Sequence changes in a minibinder directed at a Methylorubrum endonuclease

A tryptophan in a loop, set between lysines and arginines, is the most distinctive residue of this site on an endonuclease from Methylorubrum. All structures and binding effects described here are computed, and none has been measured.

Target sequence: MICAVYLLAHKRDGTLYLGVTKDLSRRIWEHKTKAAPGFSARYAVDRLVWYEVYDRIDEAIAPEKALKKWRRAWKVALIEAMNPDWSDLYERLNA

Starting binder, 65 residues: DPDLRAFLRLLAEVRRRLGPGATGREILRALIERIEAQGMPPPEEPEPNTLNSDSPAYFDRDLRQ

Predicted structure:
């Protein structure tokens, strides 16, 4: 299981969704299959475009709180620094 | 956008100082620390292409297990 803070996107430069999880693969699967109702399901925000791994979930809480307050443009800059194509990273988690 | 330029300058500085072997986790931590130390304000207005629901948070915590 992978503890992570992550960003979902609808598409390149699209609507963003910030989350934190103890199990990244299961959580993204839940978003994609709409087993996680809410804004991600309503707006089809289910492409995993960025994430950062932590050894423990409590280590991910402070980064998540900080990123929640960041401007959108700063989150976009993070995405493009690590994933300039805005590729869906979900398949790499399962490979 | 002066806020974006300041952020990009900070990101470049952090990457240069930590070196090419720095992990994403290390870079993010240094960015957060620098942003908080410099008092860069949070957004005061709705951003384009973000969820503008009634919820102030666009996050989901999975603390199960």
């Amino acid at each position: 299981m992978i503890c992570a803070v992550y960003l979902l996107a609808h598409k390149r430069d699209g609507t963003l969704y910030l989350g934190v999880t103890k199990d990244l693969s299961r959580r993204i699967w839940e978003h994609k299959t709409k087993a996680a109702p809410g804004f991600s399901a309503r707006y089809a925000v289910d492409r995993l475009v960025w994430y950062e791994v932590y050894d423990r979930i409590d280590e991910a809480i402070a980064p998540e709180k900080a990123l929640k307050k960041w401007r959108r443009a700063w989150k976009v800059a993070l995405i493009e620094a690590m994933n300039p194509d805005w590729s869906d990273l979900y398949e790499r988690l399962n490979a | 956008d002066p806020d974006l330029r300041a952020f990009l300058r900070l990101l470049a500085e952090v990457r240069r100082r930590l070196g090419p072997g720095a992990t994403g986790r290390e870079i993010l931590r240094a960015l957060i620390e620098r942003i908080e130390a410099q008092g860069m304000p949070p957004p005061e207005e709705p951003e384009p292409n973000t969820l503008n629901s009634d919820s102030p948070a666009y996050f989901d915590r999975d603390l199960r297990q």

Every change is made in the binder, and each variant is compared with its parent, the best design up to that point.

1. The change p.Gly24Ser adds a hydroxyl-bearing side chain in the second helix, where glycine only grazes target Glu52. Computed binding is essentially unchanged, and the parent stays. Serine hydrogen-bonds to Glu52, but binder Leu28 trades target Leu67 and Trp70 for Leu78, which may cancel the benefit.

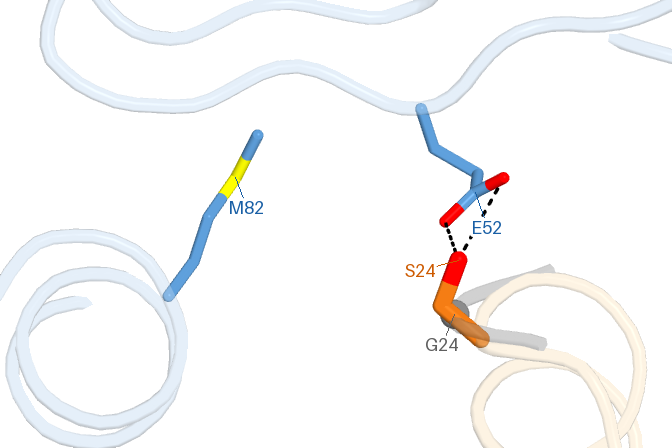
The site of p.Gly24Ser with target Glu52 and Met82; close-ups show the old side chain in gray, the new in orange and target residues in blue. Dashes in these pictures mark polar contacts in a single prediction; some don't hold up in repeat predictions, and the text doesn't count them.

2. This variant combines p.Ile32Glu, at a second-helix residue resting on target Pro63, Ala66 and Trp70, with p.Ser55Trp, at a loop position without a steady contact. Computed binding goes down, and neither is kept. The new tryptophan reaches target Thr15, but glutamate retains only Ala66. Placing a charge against a nonpolar patch is the likelier cost.

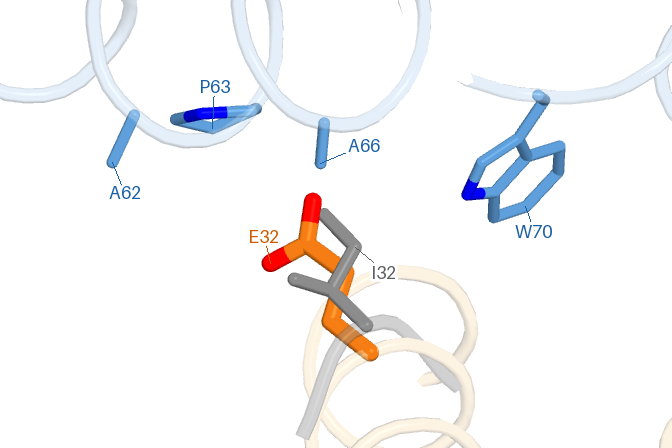
The change p.Ile32Glu beside target Pro63, Ala66 and Trp70.

3. Here p.Ile35Phe enlarges a second-helix residue touching target Trp70 and Trp74, while p.Arg61Val removes a loop arginine that contacts target Val20 and Ile61 and pairs with Glu64. The combination is predicted to diminish binding and is dropped. Phenylalanine keeps both tryptophan contacts, whereas valine has no steady partner. The missing salt bridge may be responsible, although binder Asp3 and Met40 also leave Trp74.

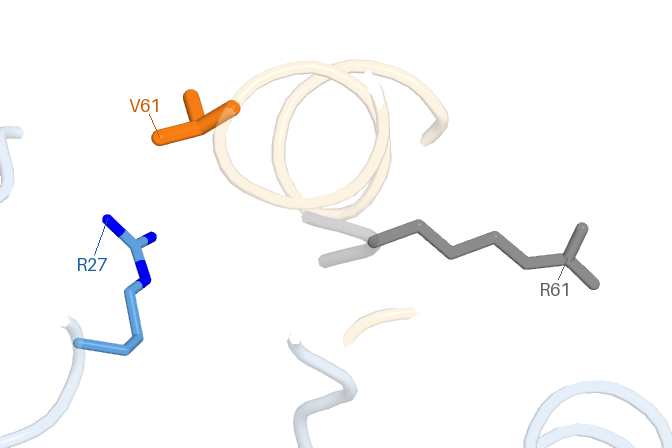
The change p.Arg61Val with target Arg27, the parent superimposed on the new pose.

4. In the loop after the second helix, p.Pro42Leu replaces a proline lying against target Lys69. Computed binding goes up, and this variant becomes the parent. Leucine keeps Lys69 and also reaches target Trp74, probably burying more of its indole ring. Elsewhere, binder Asn49 gains contact with target Thr15.

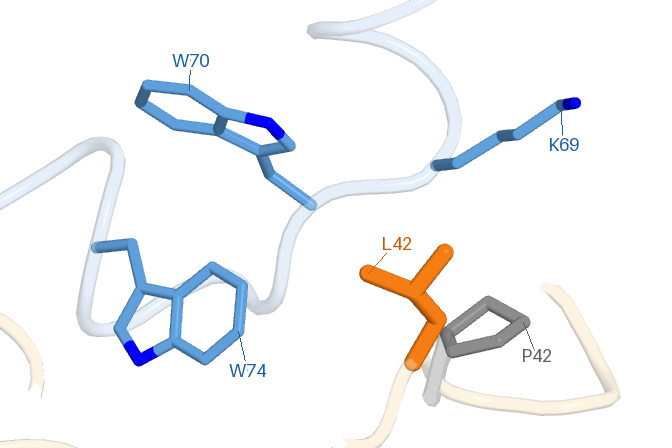
The change p.Pro42Leu with target Lys69, Trp70 and Trp74.

5. The changes p.Leu31Arg and p.Ile32Ser replace helical neighbours that both touch target Trp70, the isoleucine also meeting Pro63 and Ala66. Computed binding goes down sharply, so the parent stands. The complex cannot be modelled reliably, leaving the new contacts unknown. Loss of the nonpolar cover over Trp70 is a plausible cause.

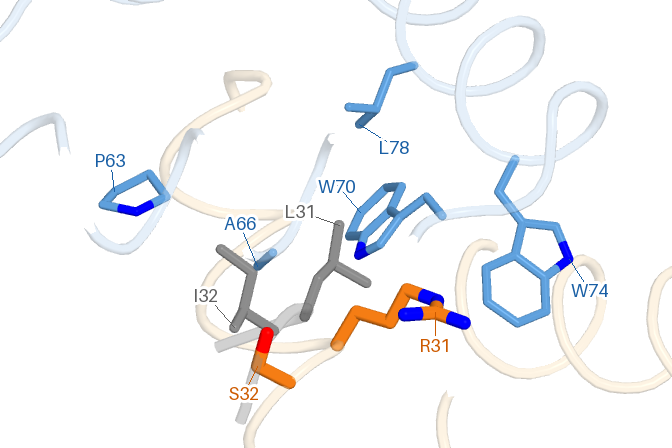
The changes p.Leu31Arg and p.Ile32Ser with target Pro63, Ala66, Trp70, Trp74 and Leu78.

6. Next, p.Ile35Pro alters the residue against target Trp70 and Trp74, and p.Leu51Val shortens a strand residue touching target Thr15, Tyr17 and Phe39. They are predicted to diminish binding greatly and are discarded. The binder shifts, and proline holds neither tryptophan. Valine keeps the backbone hydrogen bonds to target Leu16 and Leu18, but packs only against Phe39. Both helix distortion and thinner packing could contribute.

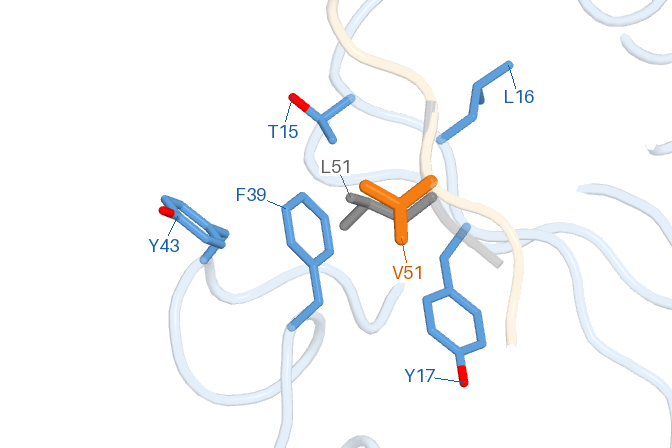
The change p.Leu51Val among target Thr15, Leu16, Tyr17, Phe39 and Tyr43.

7. The change p.Leu28Pro removes a second-helix leucine nestled among target Trp50, Glu52, Leu67 and Trp70, and p.Asp54Ala removes a loop aspartate paired with target Lys68. Computed binding goes down steeply, and the parent is retained. Proline meets target Met82 but loses Leu67 and Trp70, while alanine makes no lasting contact. Any strain from proline in the helix cannot be separated from the lost packing and salt bridge.

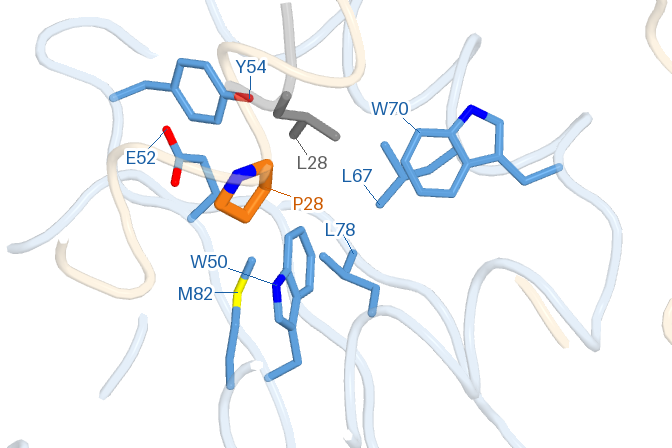
The change p.Leu28Pro with target Trp50, Glu52, Leu67, Trp70 and Met82.

8. In the first helix, p.Arg15Ile replaces a residue that just brushes target Ala81; in the second, p.Ile35Asp replaces the partner of target Trp70 and Trp74. The pair is predicted to diminish binding severely and is set aside. The new isoleucine finds no steady partner, aspartate scarcely reaches Trp70, and binder Ile32 loses that ring too. A short carboxylate probably suits this aromatic surface poorly.

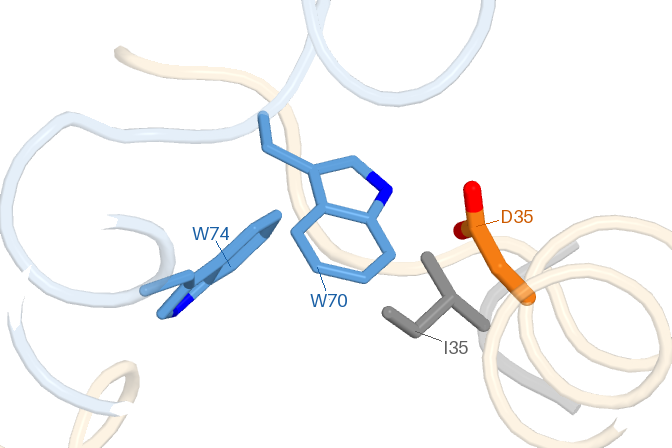
The change p.Ile35Asp beside target Trp70 and Trp74.

9. Two loop changes come together: p.Asn49Trp, where asparagine touches target Thr15 and makes backbone hydrogen bonds with Leu16 and Arg72, and p.Asp60Ile, where aspartate pairs with target Arg27. Computed binding goes down, and both are dropped. In a shifted pose, tryptophan lies against Arg72 without those hydrogen bonds, and isoleucine meets target Leu18 and Lys68. The new packing apparently fails to repay the lost polar interactions.

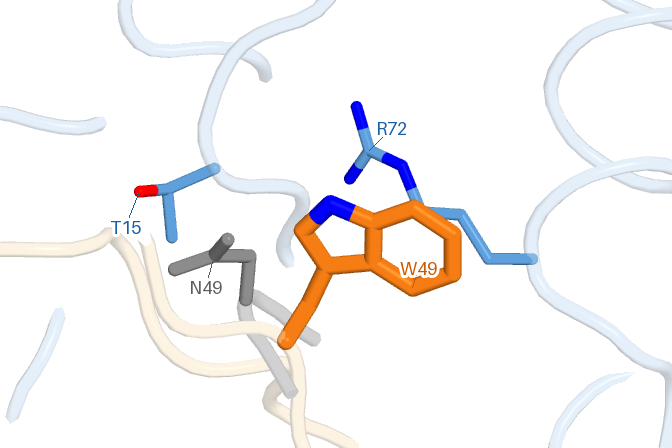
The change p.Asn49Trp with target Thr15 and Arg72.

10. The change p.Phe7Leu trims a first-helix residue touching target Trp70, Trp74 and Ala77, while p.Asn49Gly removes the side chain against target Thr15. Together they are predicted to boost binding, and both enter the parent. Leucine gives up Trp70, and glycine loses Thr15 but keeps both backbone hydrogen bonds. Binder Leu4 now meets target Val76 and Ala77, and binder Leu8 meets Ala77, as binder Asp3 loosens its hold. A reseated helix or a more pliable loop could explain the gain; neither change is tested alone.

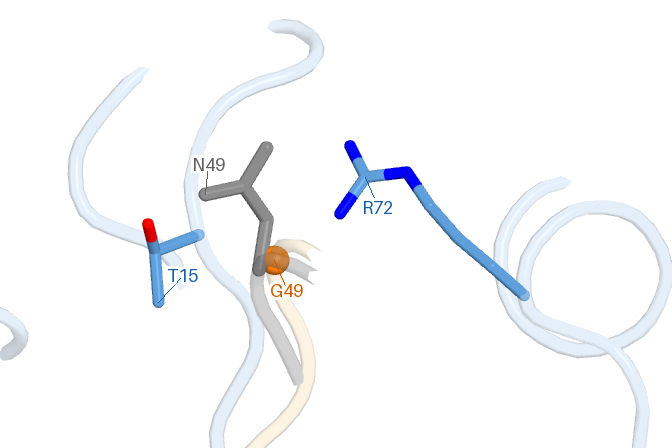
The change p.Asn49Gly with target Thr15 and Arg72.

11. Near the amino terminus, p.Asp3Phe replaces a residue now only skimming target Arg71, Ala73 and Trp74. It accompanies p.Gly49Leu, at the glycine bonded to target Leu16 and Arg72. Computed binding goes down markedly, and neither is retained. Phenylalanine engages Trp74, but leucine loses both bonds, and binder Glu47 loses its salt bridge to target Arg71. As with tryptophan, bulk at position 49 seems to disturb the loop.

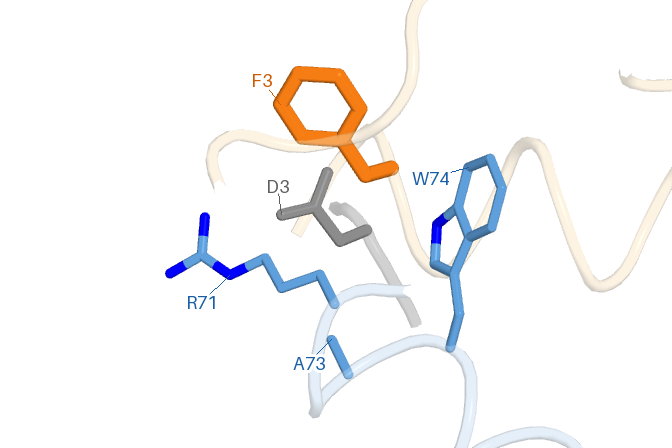
The change p.Asp3Phe near target Arg71, Ala73 and Trp74.

12. The single change p.Leu11Met lengthens a first-helix residue in marginal contact with target Ala81. Computed binding holds about level, so leucine stays. Methionine settles against Ala81, and binder Leu28 regains target Trp70. These added contacts do not explain the neutral result.

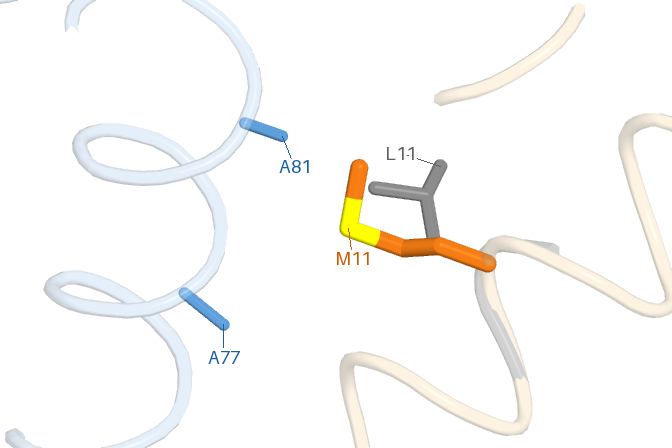
The change p.Leu11Met beside target Ala77 and Ala81.

13. The change p.Arg25Glu reverses a second-helix charge paired with target Asp55, and p.Tyr58Ile replaces a loop residue against target Tyr17, Gly38 and Phe39. This variant is predicted to diminish binding strongly and is not kept. Glutamate preserves contacts with target Glu52 and Tyr54 but loses the salt bridge; isoleucine loses Gly38 and gains a backbone bond to target Leu18. Repulsion from the acidic Glu52 and Asp55 may contribute.

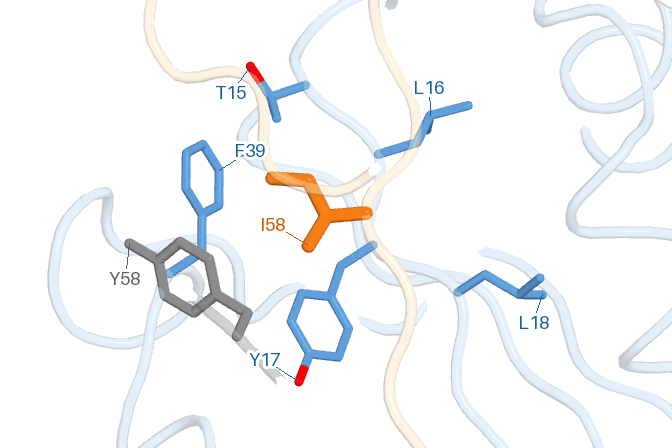
The change p.Tyr58Ile with target Tyr17, Leu18 and Phe39, the parent superimposed on the new pose.

14. Here p.Ile32Met alters the residue on target Pro63, Ala66 and Trp70, and p.Leu63Trp enlarges a tail residue that touches target Ile57 and makes a backbone hydrogen bond with Lys22. Computed binding goes down, leaving the parent in place. Methionine loses Trp70, while tryptophan contacts Lys22 and Ile57 without the bond. Glutamate at position 32 also lost Trp70, suggesting that isoleucine's shape matters as well as its hydrophobicity.

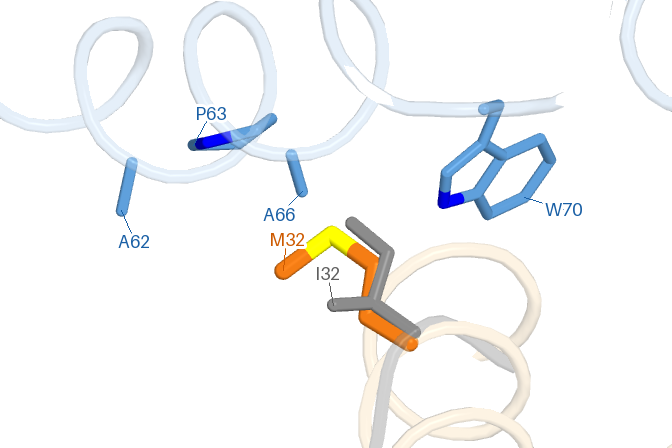
The change p.Ile32Met beside target Pro63, Ala66 and Trp70.

15. The change p.Glu47Leu removes a loop carboxylate that pairs with target Arg71 and bonds to the backbone of Arg72, while p.Gln65Leu alters the terminal residue, which grazes target Lys22. Computed binding goes down substantially, and both are rejected. Binder Leu65 rests against Lys22, but Leu47 has no stable partner, and binder Pro41 and Gly49 lose their backbone bonds to the target. The glutamate probably anchors this loop.

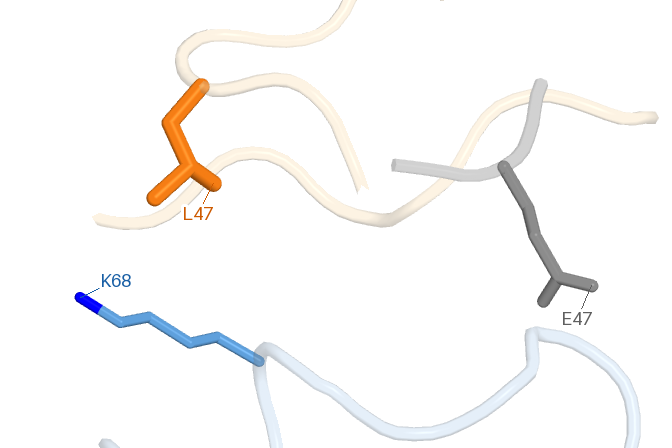
The change p.Glu47Leu with target Lys68, the parent superimposed on the new pose.

16. In the tail, p.Arg64Gln neutralizes a residue that pairs with target Glu30 but lies near target Arg26 and Arg27. Predicted binding hardly moves, and the parent remains. Glutamine makes no steady contact, so lost attraction and relieved repulsion may roughly balance.

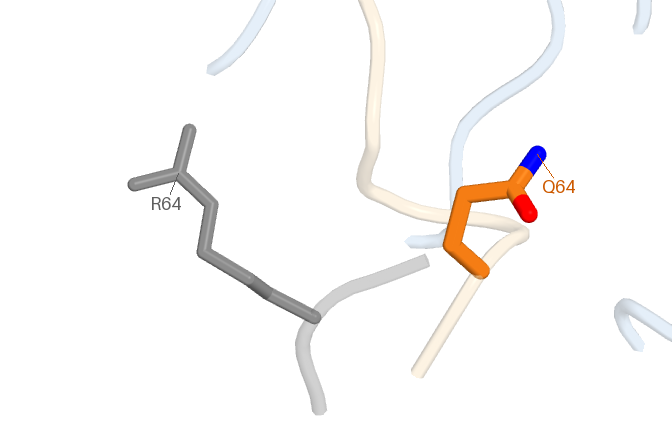
The change p.Arg64Gln, the parent superimposed on the new pose, with no target residue near enough to draw.

The best design is variant 10, which carries p.Phe7Leu, p.Pro42Leu and p.Asn49Gly. Its computed binding is far better than that of the starting binder, and its interface is modelled with confidence.

Final sequence: DPDLRALLRLLAEVRRRLGPGATGREILRALIERIEAQGMPLPEEPEPGTLNSDSPAYFDRDLRQ

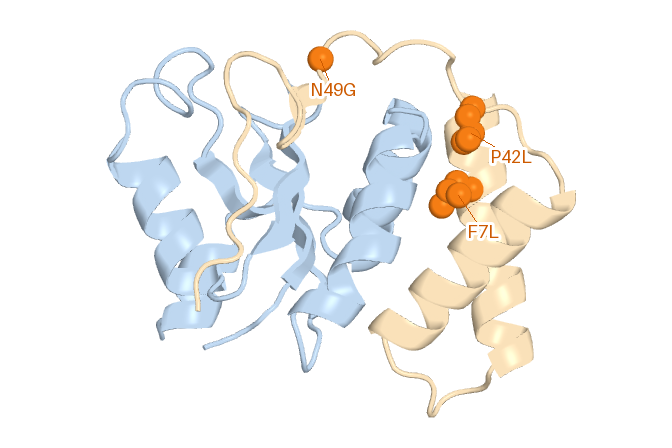
The final complex, with the target pale blue, the binder pale orange and side chains that differ from the start as orange spheres.

The predictions favor a nonpolar face around target Trp70 and Trp74, supplied by binder Leu28, Leu31, Ile32 and Ile35 and extended by Leu42, the only change predicted to boost binding on its own. Binder Leu4, Leu7 and Leu8 continue this face over target Ala77. Along the target's Leu16 to Leu18 strand, the models favor a small residue at binder position 49, backbone pairing by Gly49 and Leu51, and packing by Leu51 and Tyr58. They also favor complementary charges: binder Arg25 and Arg61 opposite target Asp55 and Glu64, and binder Glu47, Asp54 and Asp60 opposite target Arg71, Lys68 and Arg27.

Binder positions 11, 24 and 64 tolerate the changes tried. The features to avoid, all inferred from paired changes, are proline in the second helix, polar residues facing the tryptophans, bulk at position 49, and removal or reversal of those complementary charges.